Side-chain edits in a minibinder against 6-carboxy-5,6,7,8-tetrahydropterin synthase

This site on 6-carboxy-5,6,7,8-tetrahydropterin synthase posed a problem of mixed chemistry. Its loops carried arginines beside leucines, its strands offered small residues and histidines, and its helices bore charges of both signs. A binder had to cover the nonpolar patches while leaving the polar groups either paired or open to water.

The target sequence was: MYELTVRSRFSAAHSLCGYPGDCARLHGHTWTVQIKVEGEKLDSLGMLVDFKELKKQLSLIIDQLDHRLLNELPGFREQGINPTAENLAYYIYQTLKQPVTDLQQGIRLKEISVWESPDAYATYWEER

The starting design, a 77-residue helical minibinder, was: GILKIILNRLENHIEKIQRKNDKIIVDLAFEVKEIDDEEEKEEKYKEVEELAKKREKALEPLYTRAKILRKIIKALQ

Predicted structure:
């Protein structure tokens, strides 16, 4: 079994809306996103999948998040979901699940990790 | 179809406005973090939050149009 990992960063702002229905202060953060992909079979060049292709998929997501008010993105605004590290990890996982599977037969998206600050992260994954 | 093209153009227009507004708000939010004086910092936060709220409210008619177009397109399938 092999695992590939890539990371990227973006700058965005969010607030957390909750009880008693008020939103907390708007905060700007530099976020780190890490994706892990796994599989058993290497191609004829000895790669599970090309790192360029993984970085490309990650950059497409990052471009959608960078310099945005995360609360106002369709995935969060319409569902009333706070853009926490946990919910961002879930959102990114759902967005990348199919594109990653389409890159190479026999690979899958293993997990997404999101850092809101350098010292702490949330991870989302799905079991088979 | 023609309605899908109109919807796509509307969604691109919305995103273009959002990105411009969001970049300004995000840059201001990062600037406010650097303010030392607590009273000045609080006043500035309120201004940034009010600006963000005003800009999102201005987009609500466009969000509504996009929702209506999606419903019509789905109904014609």
């Amino acid at each position: 079994m092999y695992e590939l990992t890539v990371r990227s960063r973006f700058s965005a702002a969010h607030s957390l809306c909750g009880y008693p229905g008020d939103c907390a202060r708007l905060h700007g953060h530099t976020w780190t996103v890490q994706i892990k992909v796994e599989g058993e079979k290497l191609d004829s060049l000895g790669m599970l999948v090309d790192f360029k292709e993984l970085k490309k998929q990650l950059s497409l997501i990052i471009d959608q998040l960078d310099h945005r008010l995360l609360n106002e993105l369709p995935g969060f605004r319409e569902q009333g979901i706070n853009p926490t590290a946990e919910n961002l990890a879930y959102y990114i996982y759902q967005t990348l699940k199919q594109p990653v599977t389409d890159l190479q037969q026999g690979i899958r998206l293993k997990e997404i990790s999101v850092w809101e600050s350098p010292d702490a992260y949330a991870t989302y994954w799905e079991e088979r | 179809g023609i309605l899908k093209i109109i919807l796509n153009r509307l969604e691109n227009h919305i995103e273009k406005i959002q990105r411009k507004n969001d970049k300004i708000i995000v840059d201001l939010a990062f600037e406010v973090k650097e303010i030392d004086d607590e009273e000045e910092k609080e006043e500035k936060y309120k201004e940034v939050e009010e600006l963000a709220k005003k800009r999102e409210k201005a987009l609500e008619p466009l969000y509504t149009r996009a929702k209506i177009l999606r419903k019509i397109i789905k109904a014609l399938q």

The binder's first helix lay across the target's strands and the loop from H67 to L69, while its second helix faced target R25, E72 and R77. Each step was made on the running best and compared with it. All structures and outcomes here were computed, and none was measured.

The first step paired A52S with Y63I, both on helix 2, and against the running best it likely tied on predicted binding. Binder A52 had no lasting contact, and serine only grazed target L69. Isoleucine gave up the tyrosine's packing against target R77, while binder E15 gained a salt bridge to target R68. The effects may have been small or may have cancelled, and neither edit was kept.

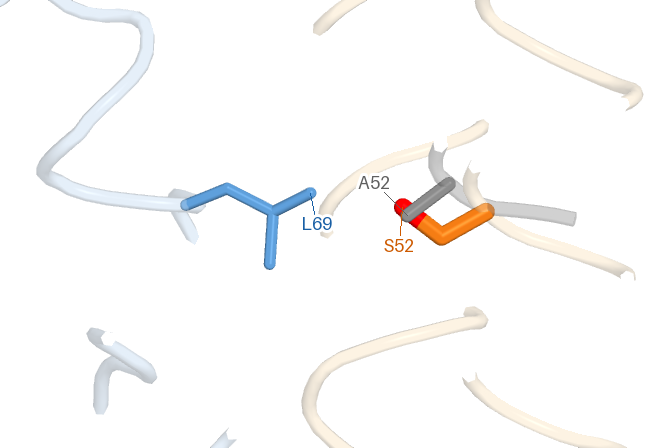
A52S beside target L69, with the old side chain gray, the new one orange and target residues blue. Throughout, dashed lines are the polar contacts of just the one model drawn; a bond that most other predictions lack is treated as absent in the text.

Under A29L and Y45L, the interface was predicted to become stronger. On helix 1, binder A29 had only brushed target G28, whereas leucine reached far enough to pack against target L26. On helix 2, leucine rested on target R25 as the tyrosine had, and elsewhere binder V26 came off target R68. Burying leucine against leucine was a plausible source of the gain, but the edits were never separated. Both were carried forward.

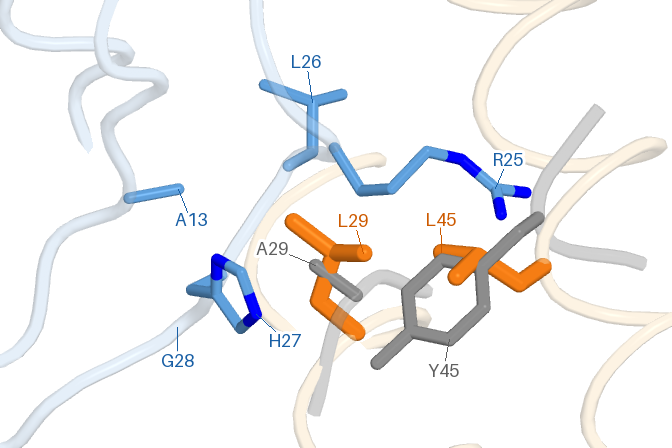
Y45L and A29L, with target R25, L26, H27 and G28.

The variant with D22Q and E56H behaved, in the model, as a binder equivalent to the running best. On helix 1, glutamine kept the aspartate's packing and its hydrogen bond to the target L69 backbone, but the salt bridge to target R68 became a hydrogen bond. On helix 2, binder E56 had paired with target R77 while sitting near the like charge of target E72, and histidine scarcely met either. Binder E15 and V26 picked up contacts with target R68, perhaps in compensation. The pair was set aside.

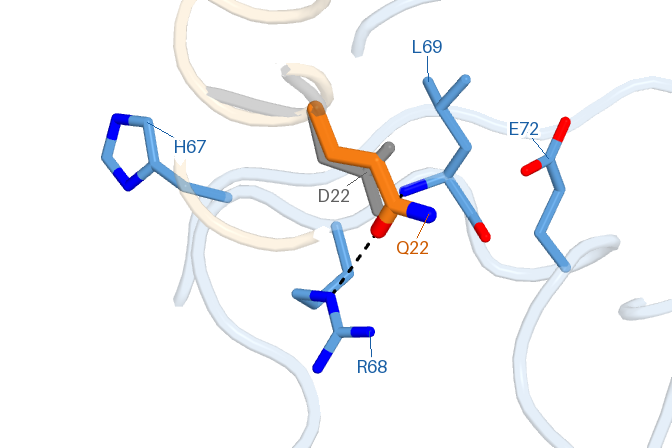
D22Q, with target H67, R68, L69 and E72.

Taken together, R19V and V26L on helix 1 gave a variant expected to bind less tightly than the running best. Binder R19 had hydrogen-bonded to target Q64 and the D63 backbone, and valine kept only the packing on target R68. Leucine at binder position 26 added target S11 and A13 to its contacts, but binder D27 lost its hydrogen bond to target H67. The extra packing apparently did not repay the lost polar contacts, though either edit could have been responsible.

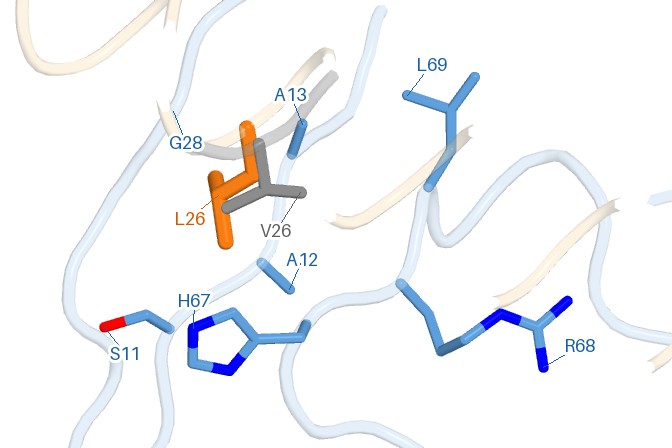
V26L, with target S11, A12, A13 and H67 among the surrounding residues.

The E56K variant's computed affinity was higher than that of the running best. The glutamate had been attracted to target R77 but lay close to target E72, whereas lysine packed against E72 and formed a salt bridge with it. Turning that repulsion into attraction probably helped. Elsewhere, binder V26 regained target R68, and binder E49 lost its packing on target R25 and its hydrogen bond to the target L26 backbone. E56K joined the running best.

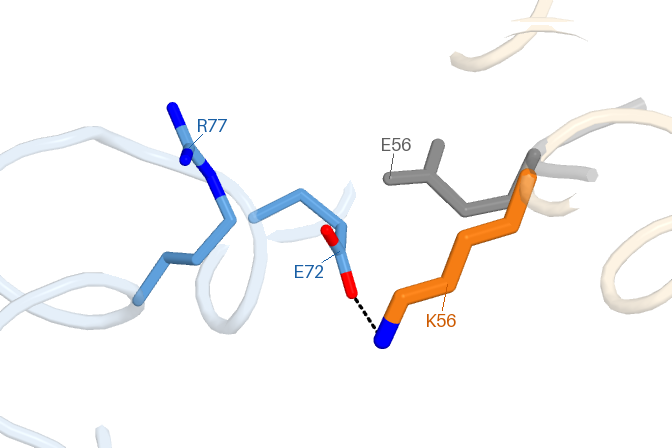
E56K, with target E72 and R77.

Against that running best, F30Y likely lost on predicted binding. Binder F30, on helix 1, had laid its ring over target strand residues S11, G28 and H29. Tyrosine stayed on S11 and hydrogen-bonded to the H29 backbone, but no longer packed on G28 or H29. Binder L29 also lost the contact it had by then with target H27. Satisfying the hydroxyl may have drawn the ring off its seat, and new contacts from binder Q18 and E49 did not make up the difference.

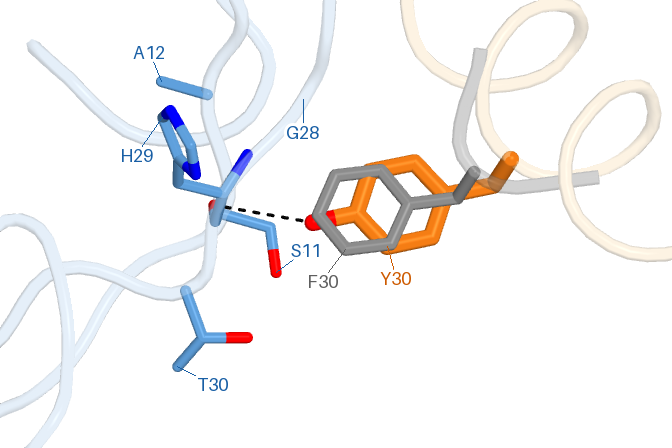
F30Y, with target S11, G28 and H29.

Under I25L and V26F, the modelled interface became much weaker. In the middle of helix 1, binder I25 had packed against target L69, which leucine hardly reached. Phenylalanine at binder position 26 gained target S11 and lost target R68. The backbone hydrogen bond between binder K23 and target H67 disappeared, as did the bond from binder D27 to H67. The bulky ring may have propped the helix away from the loop, although its effect was not isolated.

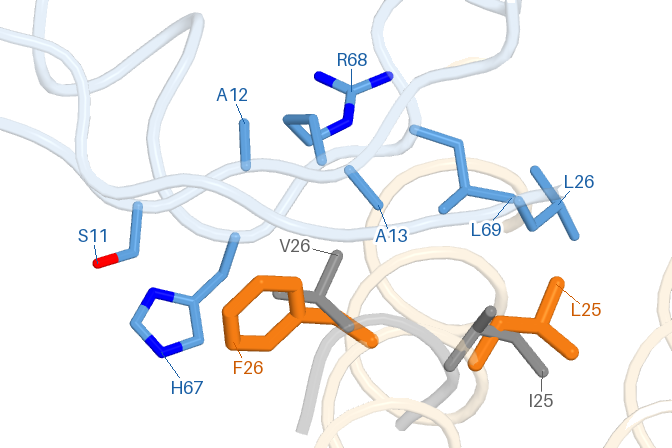
V26F and I25L, with target S11, A12, H67, R68 and L69.

Variant K56H behaved as a compromised binder in the prediction. Histidine hydrogen-bonded to target E72, replacing the lysine's salt bridge and packing, and binder R19 lost its bond to the target D63 backbone. Being shorter and mostly neutral, histidine was presumably a poorer partner for a carboxylate. Lysine stayed.

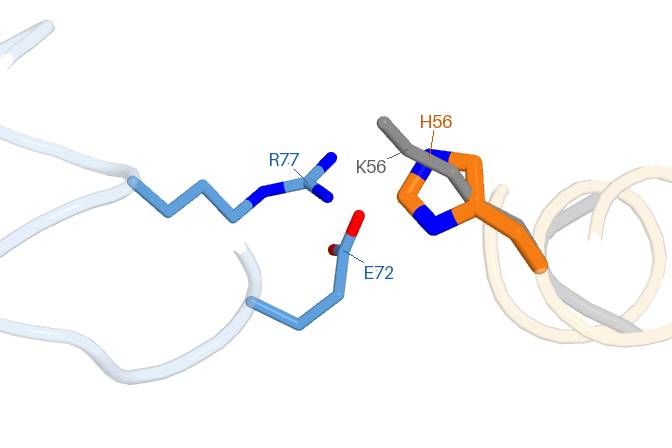
K56H, with target E72 and R77.

Taken alone, D22L was expected to bind far less tightly than the running best. Binder D22 had packed on target R68 and L69, with a salt bridge to the former and a hydrogen bond to the backbone of the latter. Leucine merely skimmed the loop, and binder K23, I25 and V26 each lost a contact with it. That spread suggested that a branched, nonpolar side chain fitted poorly against the polar backbone and disturbed its neighbours.

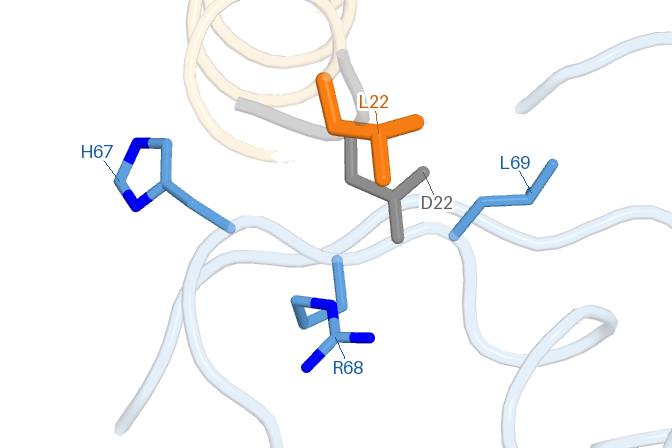
D22L, with target H67, R68 and L69.

The F30T variant's predicted affinity was lower than that of the running best. Threonine made no lasting contact where the ring had covered target S11, G28 and H29, and binder L29 slipped off target H27. Binder E49 gained contacts with target R25 and L26, but the small polar residue seemed too short to cover the strands.

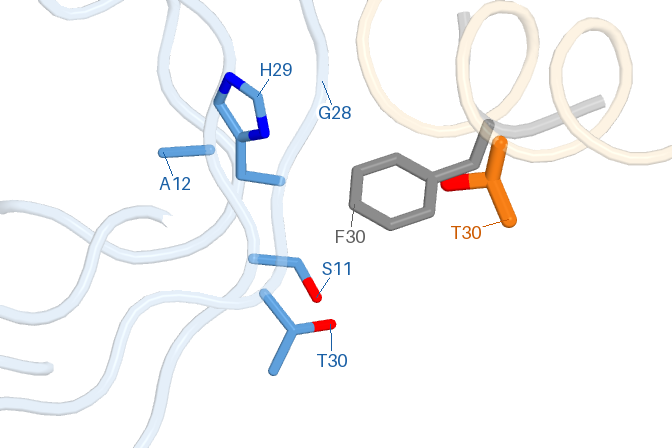
F30T, with target S11, G28 and H29.

Against the running best, D22P with L29Q likely lost heavily on computed binding. Glutamine at binder position 29 was well connected, packing along target L26 to G28 and hydrogen-bonding to the backbone there. Proline, however, shed the aspartate's contacts with target R68 and L69, and binder K23, I25 and V26 again lost contacts with that loop. Proline lacks an amide hydrogen and distorts helices, which made it a natural suspect, though the pairing left the cause open.

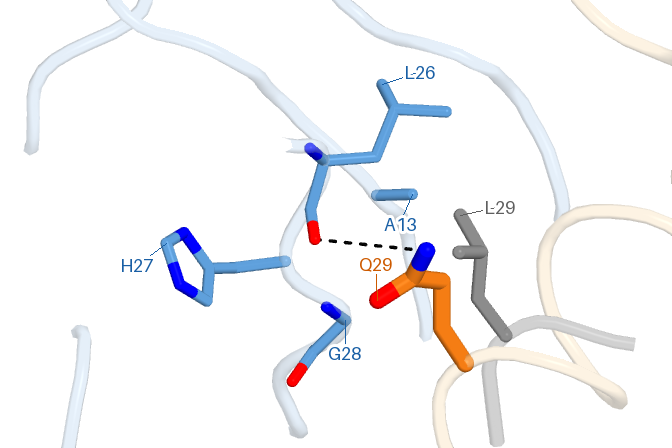
L29Q, with target A13, L26, H27 and G28.

Under Q18V and D22G, the interface was predicted to become neither stronger nor weaker. At binder position 18 on helix 1, valine was as loosely engaged with target R68 and E72 as glutamine had been. Glycine gave up the aspartate's salt bridge and hydrogen bond, and binder V26 traded target R68 for A13. Notably, binder K23 and I25 kept their hold on the loop. The running best was unchanged.

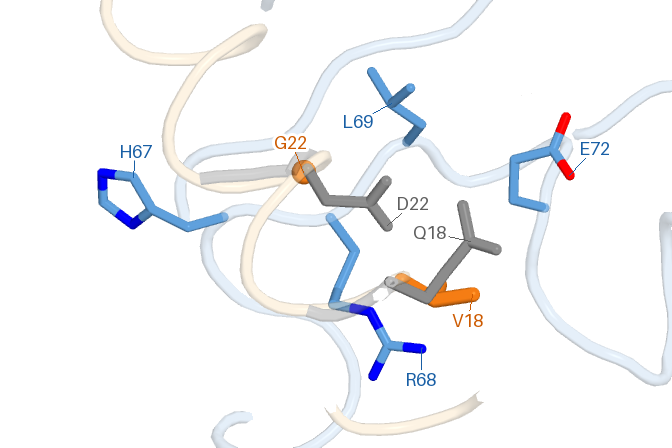
D22G and Q18V, with target H67, R68, L69 and E72.

The variant with R19A and E49G behaved as a weaker binder in the model. Alanine still packed on target R68 but could not make the arginine's hydrogen bonds to target D63 and Q64. On helix 2, glycine removed a salt bridge to target R25, and binder L45 stopped packing on that arginine too. Both helices thus gave up polar contacts, and the cost could not be divided between the edits.

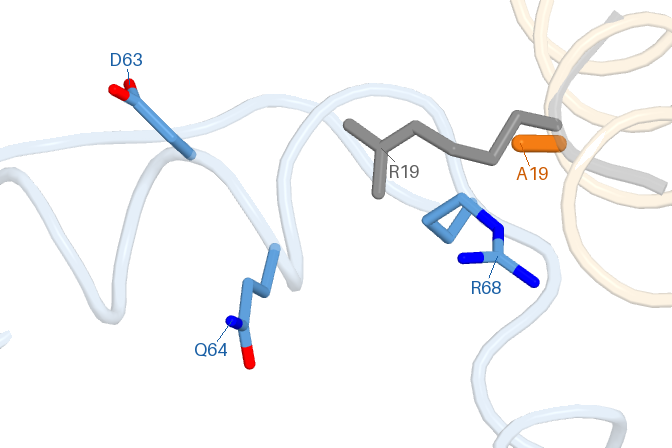
R19A, with target D63, Q64 and R68.

On its own, F30S was expected to bind less tightly than the running best. Like threonine, serine kept none of the ring's contacts with target S11, G28 and H29. Binder V26 picked up target S11, but binder I25 lost target L69. The result again pointed to a need for a broad side chain over the strands.

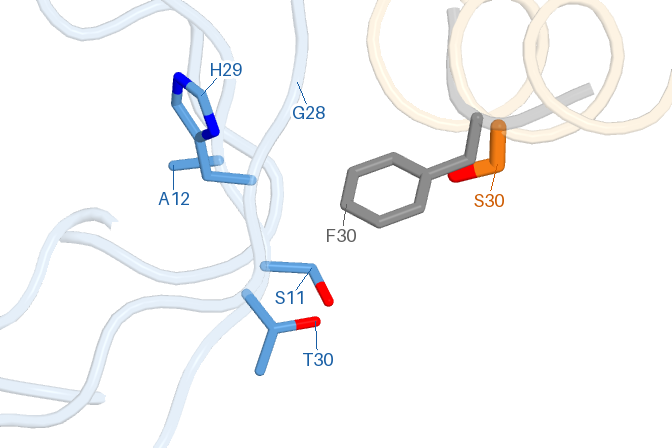
F30S, with target S11, G28 and H29.

The D22K variant's computed affinity was far lower than that of the running best. The binder could not be placed reliably on the target, so there were no new contacts to read. One reasonable inference was that a long, positive side chain was ill suited to the spot beside target R68 where the aspartate had formed its salt bridge.

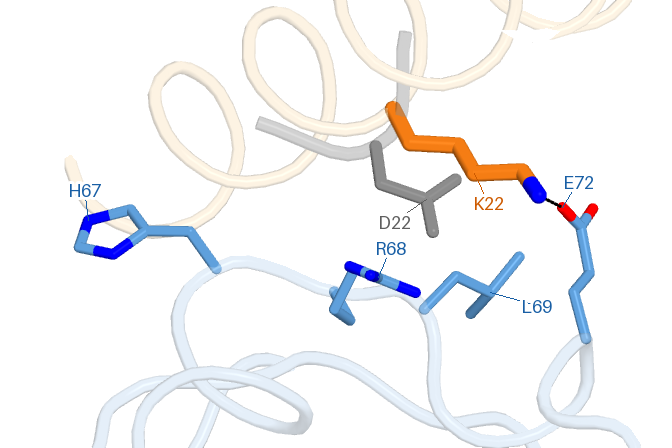
D22K, with target H67, R68, L69 and E72.

Against the running best, E42F likely lost on predicted binding. Binder E42, on helix 2, had formed a salt bridge with target R25, and phenylalanine packed against that arginine instead. Binder E49 gained contacts nearby, while binder L29 lost target H27. Aromatic rings can sit well on arginine, but here the opposite charge appeared to be worth more.

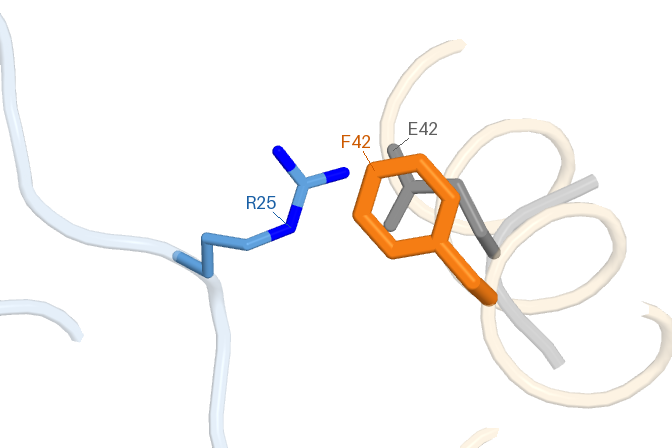
E42F, with target R25.

Under F30W, the modelled interface stayed about as strong as before. Tryptophan covered target S11, G28 and H29 just as phenylalanine had. Binder K33 gained packing on target G28 and binder R70 a salt bridge to target E78, while binder L29 lost target H27. Among the replacements for F30, only this one kept all of that strand packing and only this one held level, suggesting that coverage mattered more than aromaticity alone. Phenylalanine was retained.

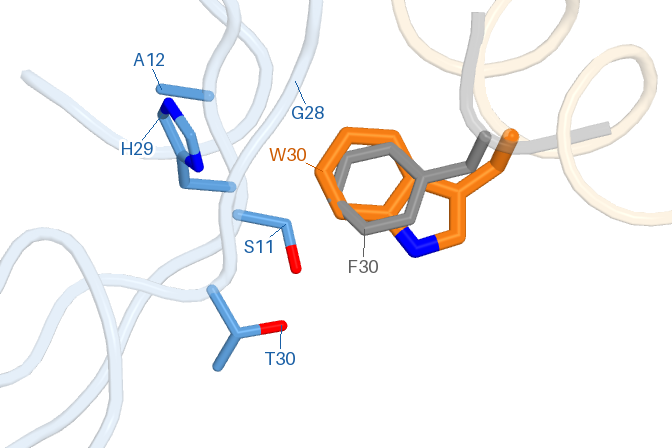
F30W, with target S11, G28 and H29.

Taken alone, D22G was expected to bind more tightly than the running best, and it was kept. Glycine only grazed target H67, R68 and L69, giving up the aspartate's salt bridge and hydrogen bond. Binder K56 also lost its salt bridge to target E72. In return, binder Q18 packed on E72 and hydrogen-bonded to its backbone, and binder V26 exchanged target R68 for S11. The contacts did not fully explain the gain, but removing the side chain may have let helix 1 settle more comfortably against the loop. Since the same glycine had only tied when paired with Q18V, glutamine appeared to matter in this arrangement.

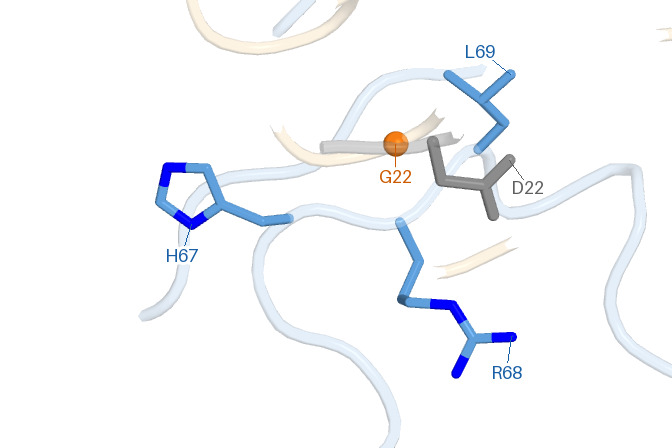
D22G, with target H67, R68 and L69.

The best design overall carried D22G, A29L, Y45L and E56K. It was predicted to bind far better than the start, with a confidently modelled interface.

Its sequence was: GILKIILNRLENHIEKIQRKNGKIIVDLLFEVKEIDDEEEKEEKLKEVEELAKKRKKALEPLYTRAKILRKIIKALQ

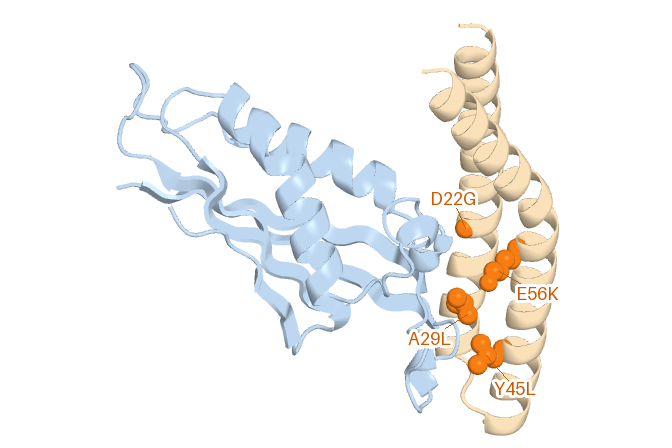
The whole final complex, with the target pale blue, the binder pale orange and the side chains that differ from the start as orange spheres.

The predictions favored a first helix seated against the target's H67 to L69 loop, with the binder's K23 backbone and D27 hydrogen-bonded to H67, and I25 and V26 supplying compact nonpolar packing. Binder position 22 did best as glycine, accompanied by Q18, and tolerated aspartate or, in a paired edit, glutamine. Further along, the favored design had leucine at position 29 against target L26 and H27, and position 30 called for phenylalanine or tryptophan over the strands. Around this core, the predictions favored binder R19 reaching the target D63 backbone, and binder E42 and E49 pairing with target R25 while L45 packed on it. Lysine was preferred at binder position 56 near target E72, although its salt bridge was absent from the final model.

The binder changes most strongly disfavored were leucine or lysine at position 22, D22P with L29Q, and I25L with V26F. The predictions also argued against tyrosine or small polar residues at position 30, phenylalanine at 42, histidine in place of lysine at 56, and both paired edits that removed R19.